Side-chain replacements in a minibinder for bacterial beta-hydroxyacyl-ACP dehydratase

Target, beta-hydroxyacyl-ACP dehydratase: MTEYWQDLKLEGKETSGRLVAKALFAPKSLWFSGHFPGYPIVPGVALLYLVAEVLRRGEAEGDRMTVESIRRVRFRQPVRPGDSLTVLVSTEEGGRDGAYLFRLLSGEETVCTGSVLARLDRSVDAR

Starting minibinder, 64 residues: MELIFEFWDEVQLADGEYVEALVKVYATPEGKLKVEADGVDLSPAAEELVRRIAHAIRYGVPLQ

This is the structural model for those sequences.
Amino acid sequence: MTEYWQDLKLEGKETSGRLVAKALFAPKSLWFSGHFPGYPIVPGVALLYLVAEVLRRGEAEGDRMTVESIRRVRFRQPVRPGDSLTVLVSTEEGGRDGAYLFRLLSGEETVCTGSVLARLDRSVDAR
Amino acid sequence: MELIFEFWDEVQLADGEYVEALVKVYATPEGKLKVEADGVDLSPAAEELVRRIAHAIRYGVPLQ
């Protein structure tokens, strides 16, 4: 009922401020409901949604965050249903406020990297 | 329009085939999202799915 498209568990925030989460795209998830028959790979847009979810759950006032852009996305390896992922999100060193770097791991292997620019909204918006 | 998301992905074309394509999502001045894939015609279903997910990414609204 709260599982829209994947299982996600935020494990915490490191002293450095780096967010760490564990995630799984179960074969029964909505990502595979009739949309990718014979296609055993998690869509790239699903991985980006996962990163945004980690940011919103992990950052102060993250529920008021607008994701301005996601850039420099590189997929290094395919992700299959059932793979356990570690999601790492850090502020970008020397970057403007709201700049983040992300890395997704399967085991110890990097599967996806990129950057996010996000903005905290000044007023309460529809969520 | 402003390019907000750029990533390659497996997408369904208008003819029903699946290909890897560079997907681009733009925000219009009115705040609407437009989805393209370089050099290919997305199926209406693929375009709508990417647009809906991109909207959820940008604004934090739940997926339906």
């Amino acid at each position: 009922m709260t599982e829209y498209w994947q299982d996600l568990k935020l494990e915490g925030k490191e002293t450095s401020g780096r967010l760490v989460a564990k995630a799984l795209f179960a074969p029964k998830s909505l990502w595979f409901s009739g949309h990718f028959p014979g296609y055993p790979i998690v869509p790239g847009v699903a991985l980006l949604y996962l990163v945004a979810e980690v940011l919103r759950r992990g950052e102060a006032e993250g529920d008021r965050m607008t994701v301005e852009s996601i850039r420099r996305v590189r997929f290094r390896q395919p992700v299959r249903p059932g793979d356990s992922l570690t999601v790492l999100v850090s502020t970008e060193e020397g970057g403007r406020d709201g700049a983040y770097l992300f890395r997704l791991l399967s085991g110890e292997e990097t599967v996806c990297t990129g950057s996010v620019l996000a903005r905290l909204d000044r007023s309460v918006d529809a969520r | 329009m402003e390019l907000i998301f750029e990533f390659w992905d497996e997408v369904q074309l208008a003819d029903g085939e699946y290909v890897e394509a560079l997907v681009k999502v733009y925000a219009t001045p009115e705040g609407k999202l437009k989805v393209e894939a370089d050099g290919v015609d997305l199926s209406p279903a693929a375009e709508e799915l990417v647009r809906r997910i991109a909207h959820a990414i940008r604004y934090g609204v739940p997926l339906q």

The site on the target comprised a strand running from Met65 to Arg71, a largely nonpolar helical surface around Val45, Leu48 and Tyr49, and an aromatic patch including Trp31, His35, Phe36 and Tyr39. The binder met it mainly with its first strand and its helix. None of these binders was made or assayed; all structures and binding effects were predicted. Each design was derived from, and compared with, the best one so far, called the parent sequence.

1. The replacement A56L enlarged a binder helix residue that rested against target Tyr49. The design was predicted to bind more tightly and became the parent sequence. Leucine kept that contact, and its backbone formed a hydrogen bond to target Arg56. Binder Ile53 also reached target Tyr4, while binder Leu63 left target Trp31 and Tyr49, suggesting that the helix had settled differently.

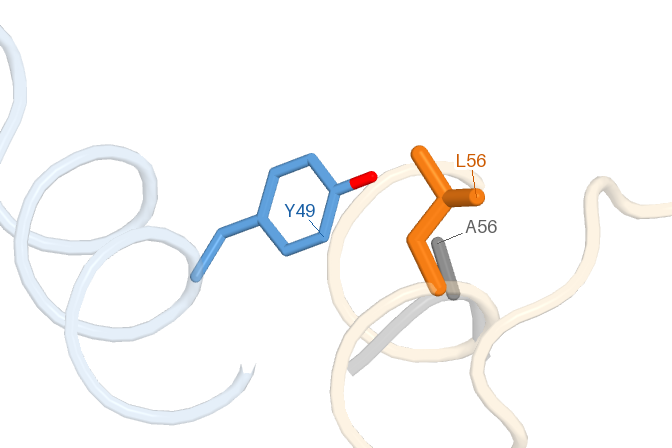
A56L is shown beside target Tyr49, with the old side chain in gray, the new one in orange and the target in blue. Throughout, dashed lines are the polar contacts of just the one model drawn; the text counts only contacts that most of the models share.

2. E10D/L49M/I57N altered two peripheral binder residues along with Ile57, which lay against target Leu48, Tyr49 and Val67. By the model, this design was far less likely to bind, and it was discarded. It could not be placed reliably on the target. Burying a polar amide in a nonpolar patch was a plausible cause, although I57N was not examined alone.

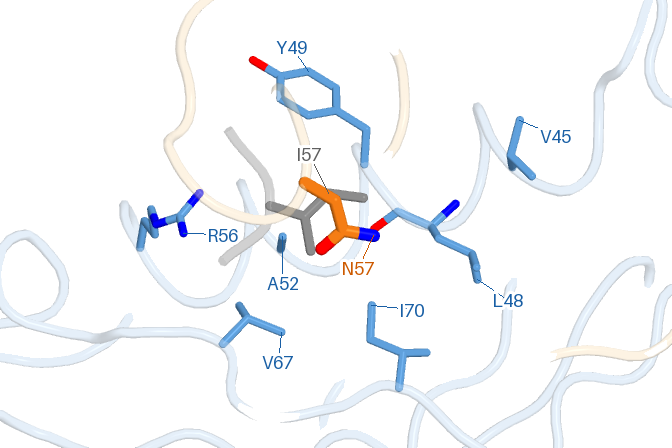
I57N is shown among target Leu48, Tyr49, Arg56 and Val67.

3. F5Y/Y18F/R58M changed binder Phe5, which covered target Val67, Ser69 and Ile70; binder Tyr18, which met the loop around target Phe36; and binder Arg58, whose side chain touched target Thr66 and hydrogen-bonded to the backbone of Val67 and Glu68. Predicted binding was much weaker, so the parent sequence stood. The new tyrosine bonded to the target Val67 backbone and the phenylalanine stayed on the loop, but methionine kept only its main-chain bonds. Its inability to donate side-chain hydrogen bonds probably contributed.

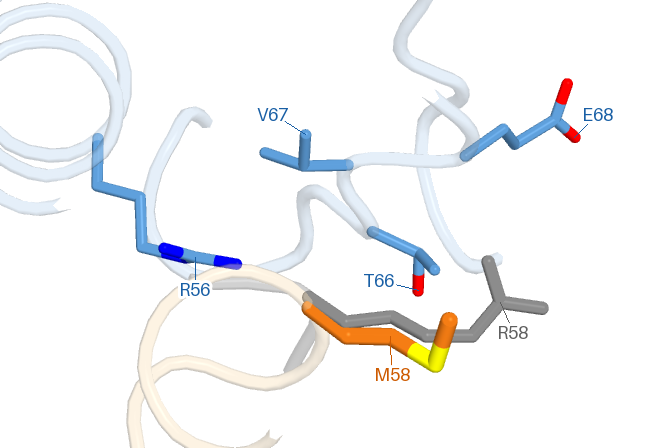
R58M appears with target Arg56, Thr66, Val67 and Glu68.

4. D9V/I57W replaced binder Asp9, which hydrogen-bonded to the backbone of target Gly44 and Val45, and binder Ile57 in its nonpolar patch. Predicted affinity decreased sharply, and the design was dropped. No dependable binding arrangement emerged. Valine's side chain cannot accept hydrogen bonds, and tryptophan may have been too bulky; either could have been responsible.

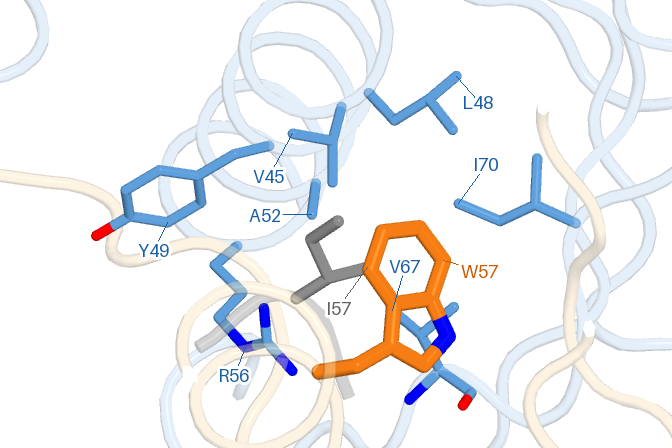
I57W, overlaid on the pose of the parent sequence, is shown with target Leu48, Tyr49 and Val67.

5. F7W/L49F enlarged binder Phe7, a strand residue seated on target Val45, Leu48 and Val73, and binder Leu49, a helix residue that only grazed target Tyr4 and Ser33. Predicted affinity increased, and both replacements were carried forward. Tryptophan kept the old contacts and extended to target Gly44 and Phe75, while the new phenylalanine met target Trp31 and Phe36. Either ring, or both, may have helped by burying more nonpolar surface.

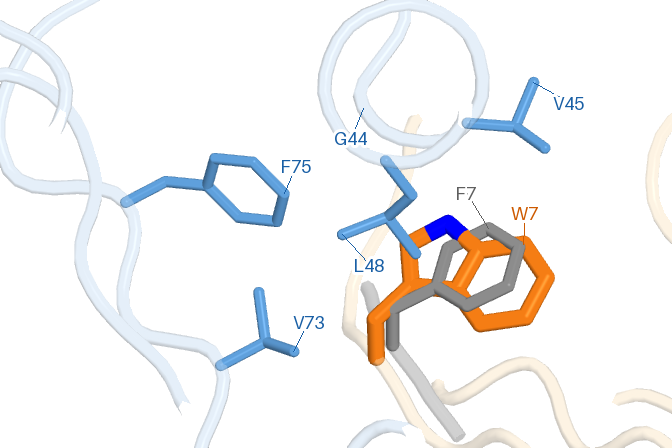
F7W is shown with target Gly44, Val45, Leu48, Val73 and Phe75.

6. E10I removed the charge of binder Glu10, a strand residue that brushed target Tyr39. Predicted binding was essentially unchanged, and the parent sequence was kept. Isoleucine only skimmed target Ile41, apparently burying too little to matter.

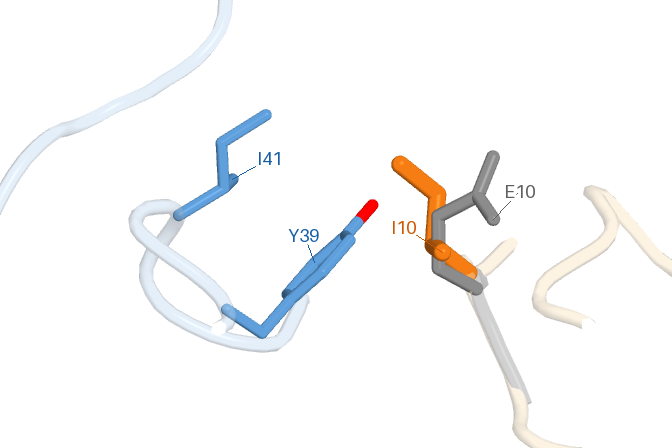
E10I appears near target Tyr39 and Ile41.

7. W7M/D9H/E10D changed binder Trp7 on its broad nonpolar seat, binder Asp9 at the target Gly44 and Val45 backbone, and the peripheral binder Glu10. The design was predicted to bind more weakly and was set aside. Histidine preserved the hydrogen bonds and the new aspartate made no lasting contact, while methionine reached only target Val45 and Phe75. Losing the large ring was a likely contributor.

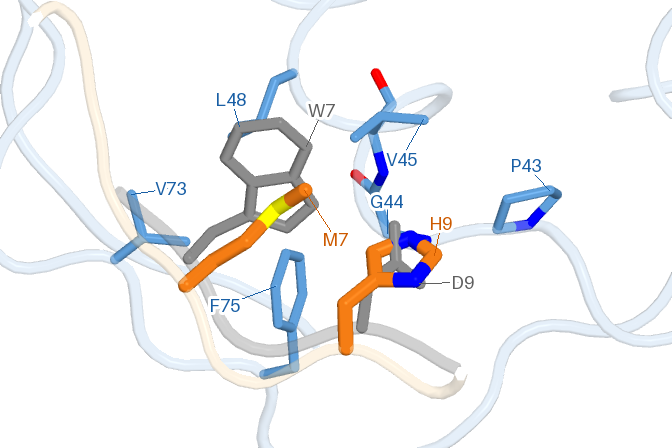
W7M and D9H are shown with target Pro43, Gly44, Val45, Leu48, Val73 and Phe75.

8. W8Y exchanged the ring of binder Trp8, which lay at the fringe of target Phe75. Predicted affinity stayed about level, and the replacement was not adopted. Tyrosine made the same marginal contact, suggesting that this side chain contributed little to the interface.

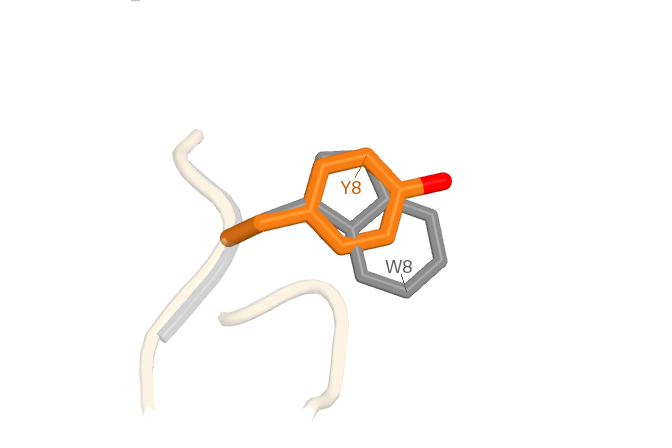
W8Y is shown with no target residue close enough to be drawn.

9. E6N/E10K/L56T altered binder Glu6, in light contact with target Ile70 and Val73; binder Glu10, near target Tyr39; and binder Leu56, on target Tyr49. By the model, the design was about as likely to bind as the parent sequence, which was retained. Asparagine remained marginal and lysine found no steady partner. Threonine kept both the Tyr49 contact and the backbone bond to target Arg56, so leucine itself seemed not to be essential.

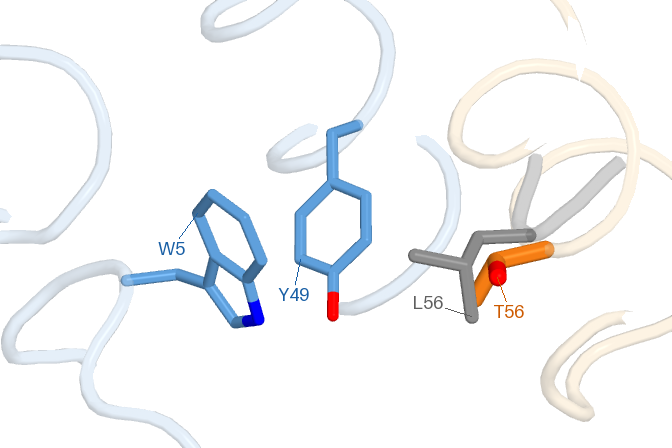
L56T appears beside target Trp5 and Tyr49.

10. E10Y/Q12E/A45S replaced binder Glu10, at the edge of target Tyr39, and binder Gln12 and Ala45, neither of which touched the target consistently. Predicted binding was stronger, and this design became the parent sequence. Tyrosine lay against target Phe36 and Tyr39, while the other new residues stayed out of contact. Aromatic packing, unavailable to the isoleucine tried earlier, was the likeliest explanation, though E10Y was not isolated.

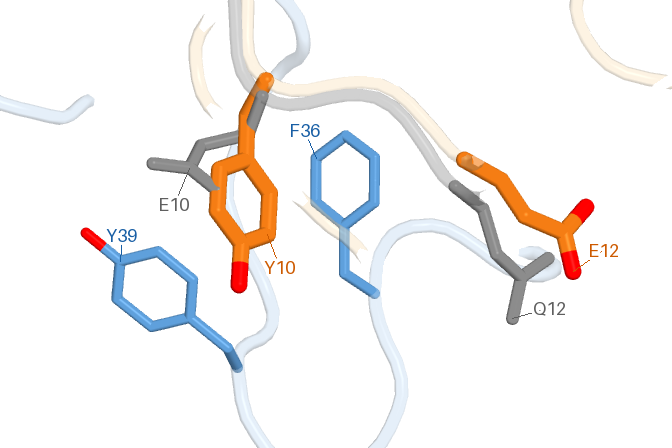
E10Y and Q12E are shown with target Phe36 and Tyr39.

11. F5Y/Y10I/I53H changed binder Phe5 on the target strand, binder Tyr10 on the aromatic loop, and binder Ile53 on target Trp31 and Val45. Predicted affinity decreased, and none was kept. The new tyrosine again bonded to the target Val67 backbone, but isoleucine traded target Phe36 and Tyr39 for Ile41, and histidine traded target Trp31 for Tyr4. Poorer coverage of the aromatic patch may have explained the decline.

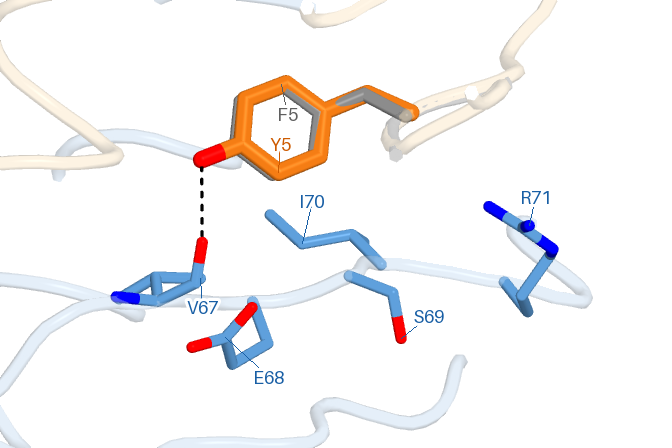
F5Y is shown along the target strand from Val67 to Arg71.

12. F49V/I57M altered binder Phe49, now against target Trp31 and His35, and binder Ile57, against target Leu48, Tyr49 and Val67. The model rated the design less likely to bind, leaving the parent sequence in place. Valine merely brushed target Phe36, which binder Tyr10 also released, and methionine touched target Ala52 instead of Val67. Either change could have loosened the helix's fit.

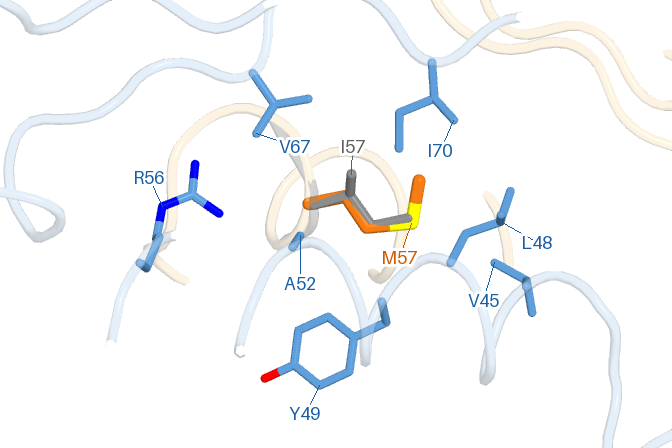
I57M appears among target Leu48, Tyr49, Ala52 and Val67.

13. E6D/D9A/R58E replaced binder Glu6, whose backbone now paired with target Ile70, and binder Asp9 and Arg58, whose side chains bonded to the target backbone. The design was predicted to bind far more weakly and was rejected. Its position on the target was uncertain. Alanine cannot accept aspartate's hydrogen bonds, nor glutamate donate arginine's, so both polar anchors were probably lost.

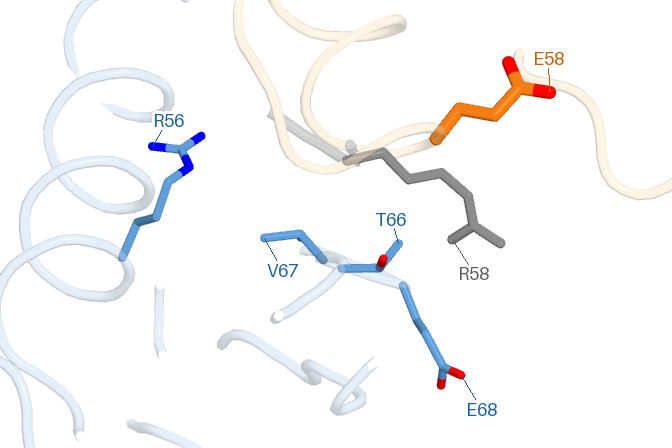
R58E is shown with target Arg56, Thr66, Val67 and Glu68.

14. L3H/R58G changed binder Leu3, which held target Arg71 through packing and a backbone hydrogen bond, and binder Arg58, alongside target Thr66 to Glu68. Predicted affinity fell steeply, and the parent sequence stood. Histidine lost steady contact, glycine kept only main-chain bonds, and packing on the aromatic loop thinned. The binder appeared to have loosened its grip at both ends of the target strand.

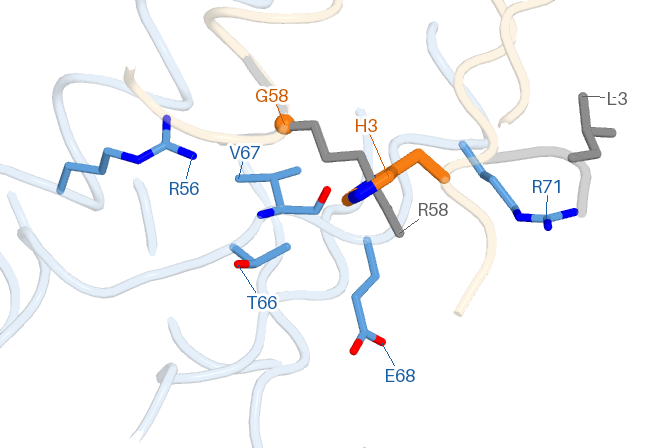
R58G and L3H appear with target Arg56, Thr66, Val67, Glu68 and Arg71.

15. E6R reversed the charge of binder Glu6, whose contact with target Ile70 ran through the backbone. Predicted binding was weaker, and glutamate was retained. That hydrogen bond disappeared, as did the hold of binder Leu3 on target Arg71. Repulsion between the new arginine and Arg71 may have disturbed the strand pairing, consistent with the earlier tolerance of neutral asparagine.

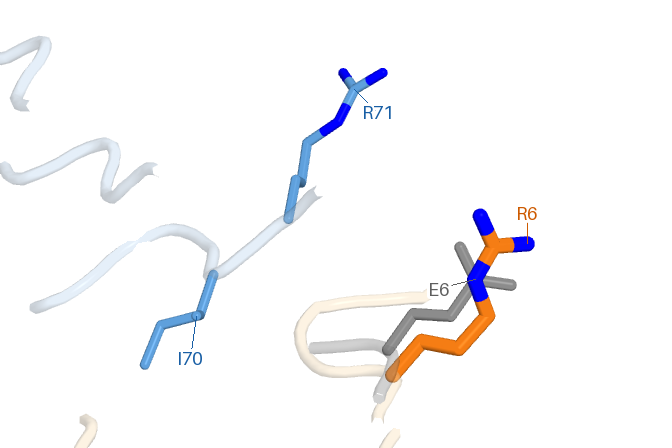
E6R is shown near target Ile70 and Arg71.

16. Y59D replaced binder Tyr59, a helix residue that scarcely touched target Arg56 and Met65. By the model, the design was much less likely to bind, and it was dropped. Aspartate was also marginal, but neighboring binder Arg58 lost its packing on target Thr66 and its side-chain bond to Val67. The new charge may have diverted that arginine, since position 59's own contacts did not explain so large an effect.

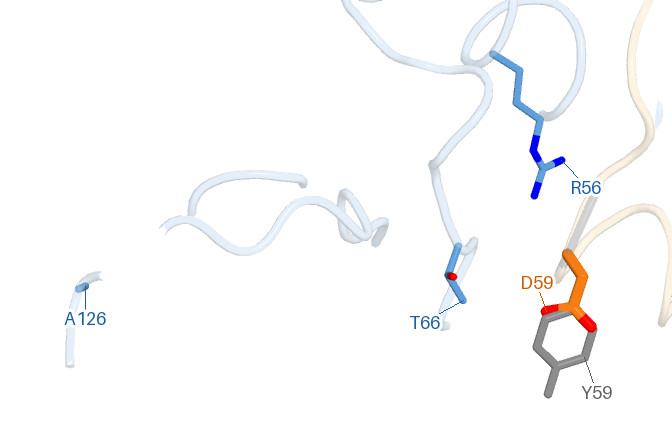
Y59D appears with target Arg56, Thr66 and Ala126.

17. L3Y/Y18L/Y59F changed binder Leu3 on target Arg71, binder Tyr18 on target Phe36 and Pro37, and the lightly engaged binder Tyr59. Predicted binding was far weaker, and the design was discarded. The new tyrosine made no steady contact, leucine moved from target Pro37 to Tyr39, and phenylalanine met target Thr66. Binder Arg58 gained a salt bridge to target Glu68. Losing the Arg71 contact may have outweighed these additions, but the effects could not be separated.

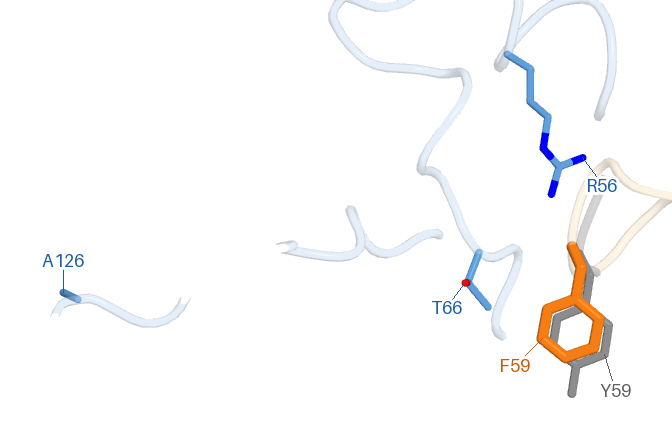
Y59F is shown with target Arg56, Thr66 and Ala126.

The best overall was design 10, carrying F7W/E10Y/Q12E/A45S/L49F/A56L. It was predicted to bind far more tightly than the starting minibinder, with a confidently modelled interface.

Final sequence: MELIFEWWDYVELADGEYVEALVKVYATPEGKLKVEADGVDLSPSAEEFVRRIAHLIRYGVPLQ

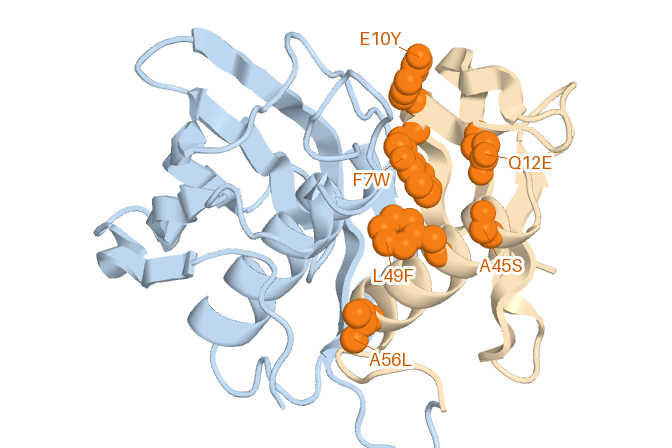
The final complex is shown with the target in pale blue, the binder in pale orange and the side chains that differ from the start as orange spheres.

The predictions favored a binder that paired its first strand with target Ile70 and held the target backbone through two polar side chains: Asp9 at target Gly44 and Val45, and Arg58 at target Val67 and Glu68. Around these anchors they favored a large ring at binder position 7, aromatic residues at 10, 18 and 49 facing the target's aromatic patch, and nonpolar packing from binder Leu3, Phe5, Ile53 and Ile57. Leucine was preferred to alanine at binder position 56, where threonine also seemed acceptable, and position 8 tolerated tyrosine.

The predictions disfavored arginine at binder position 6 and aspartate at 59, each examined alone. Less certainly, because the replacements came in groups, they argued against removing either polar anchor, shrinking the aromatic side chains at 7, 10, 18 or 49, or exchanging the branched aliphatic residues at 3, 53 and 57.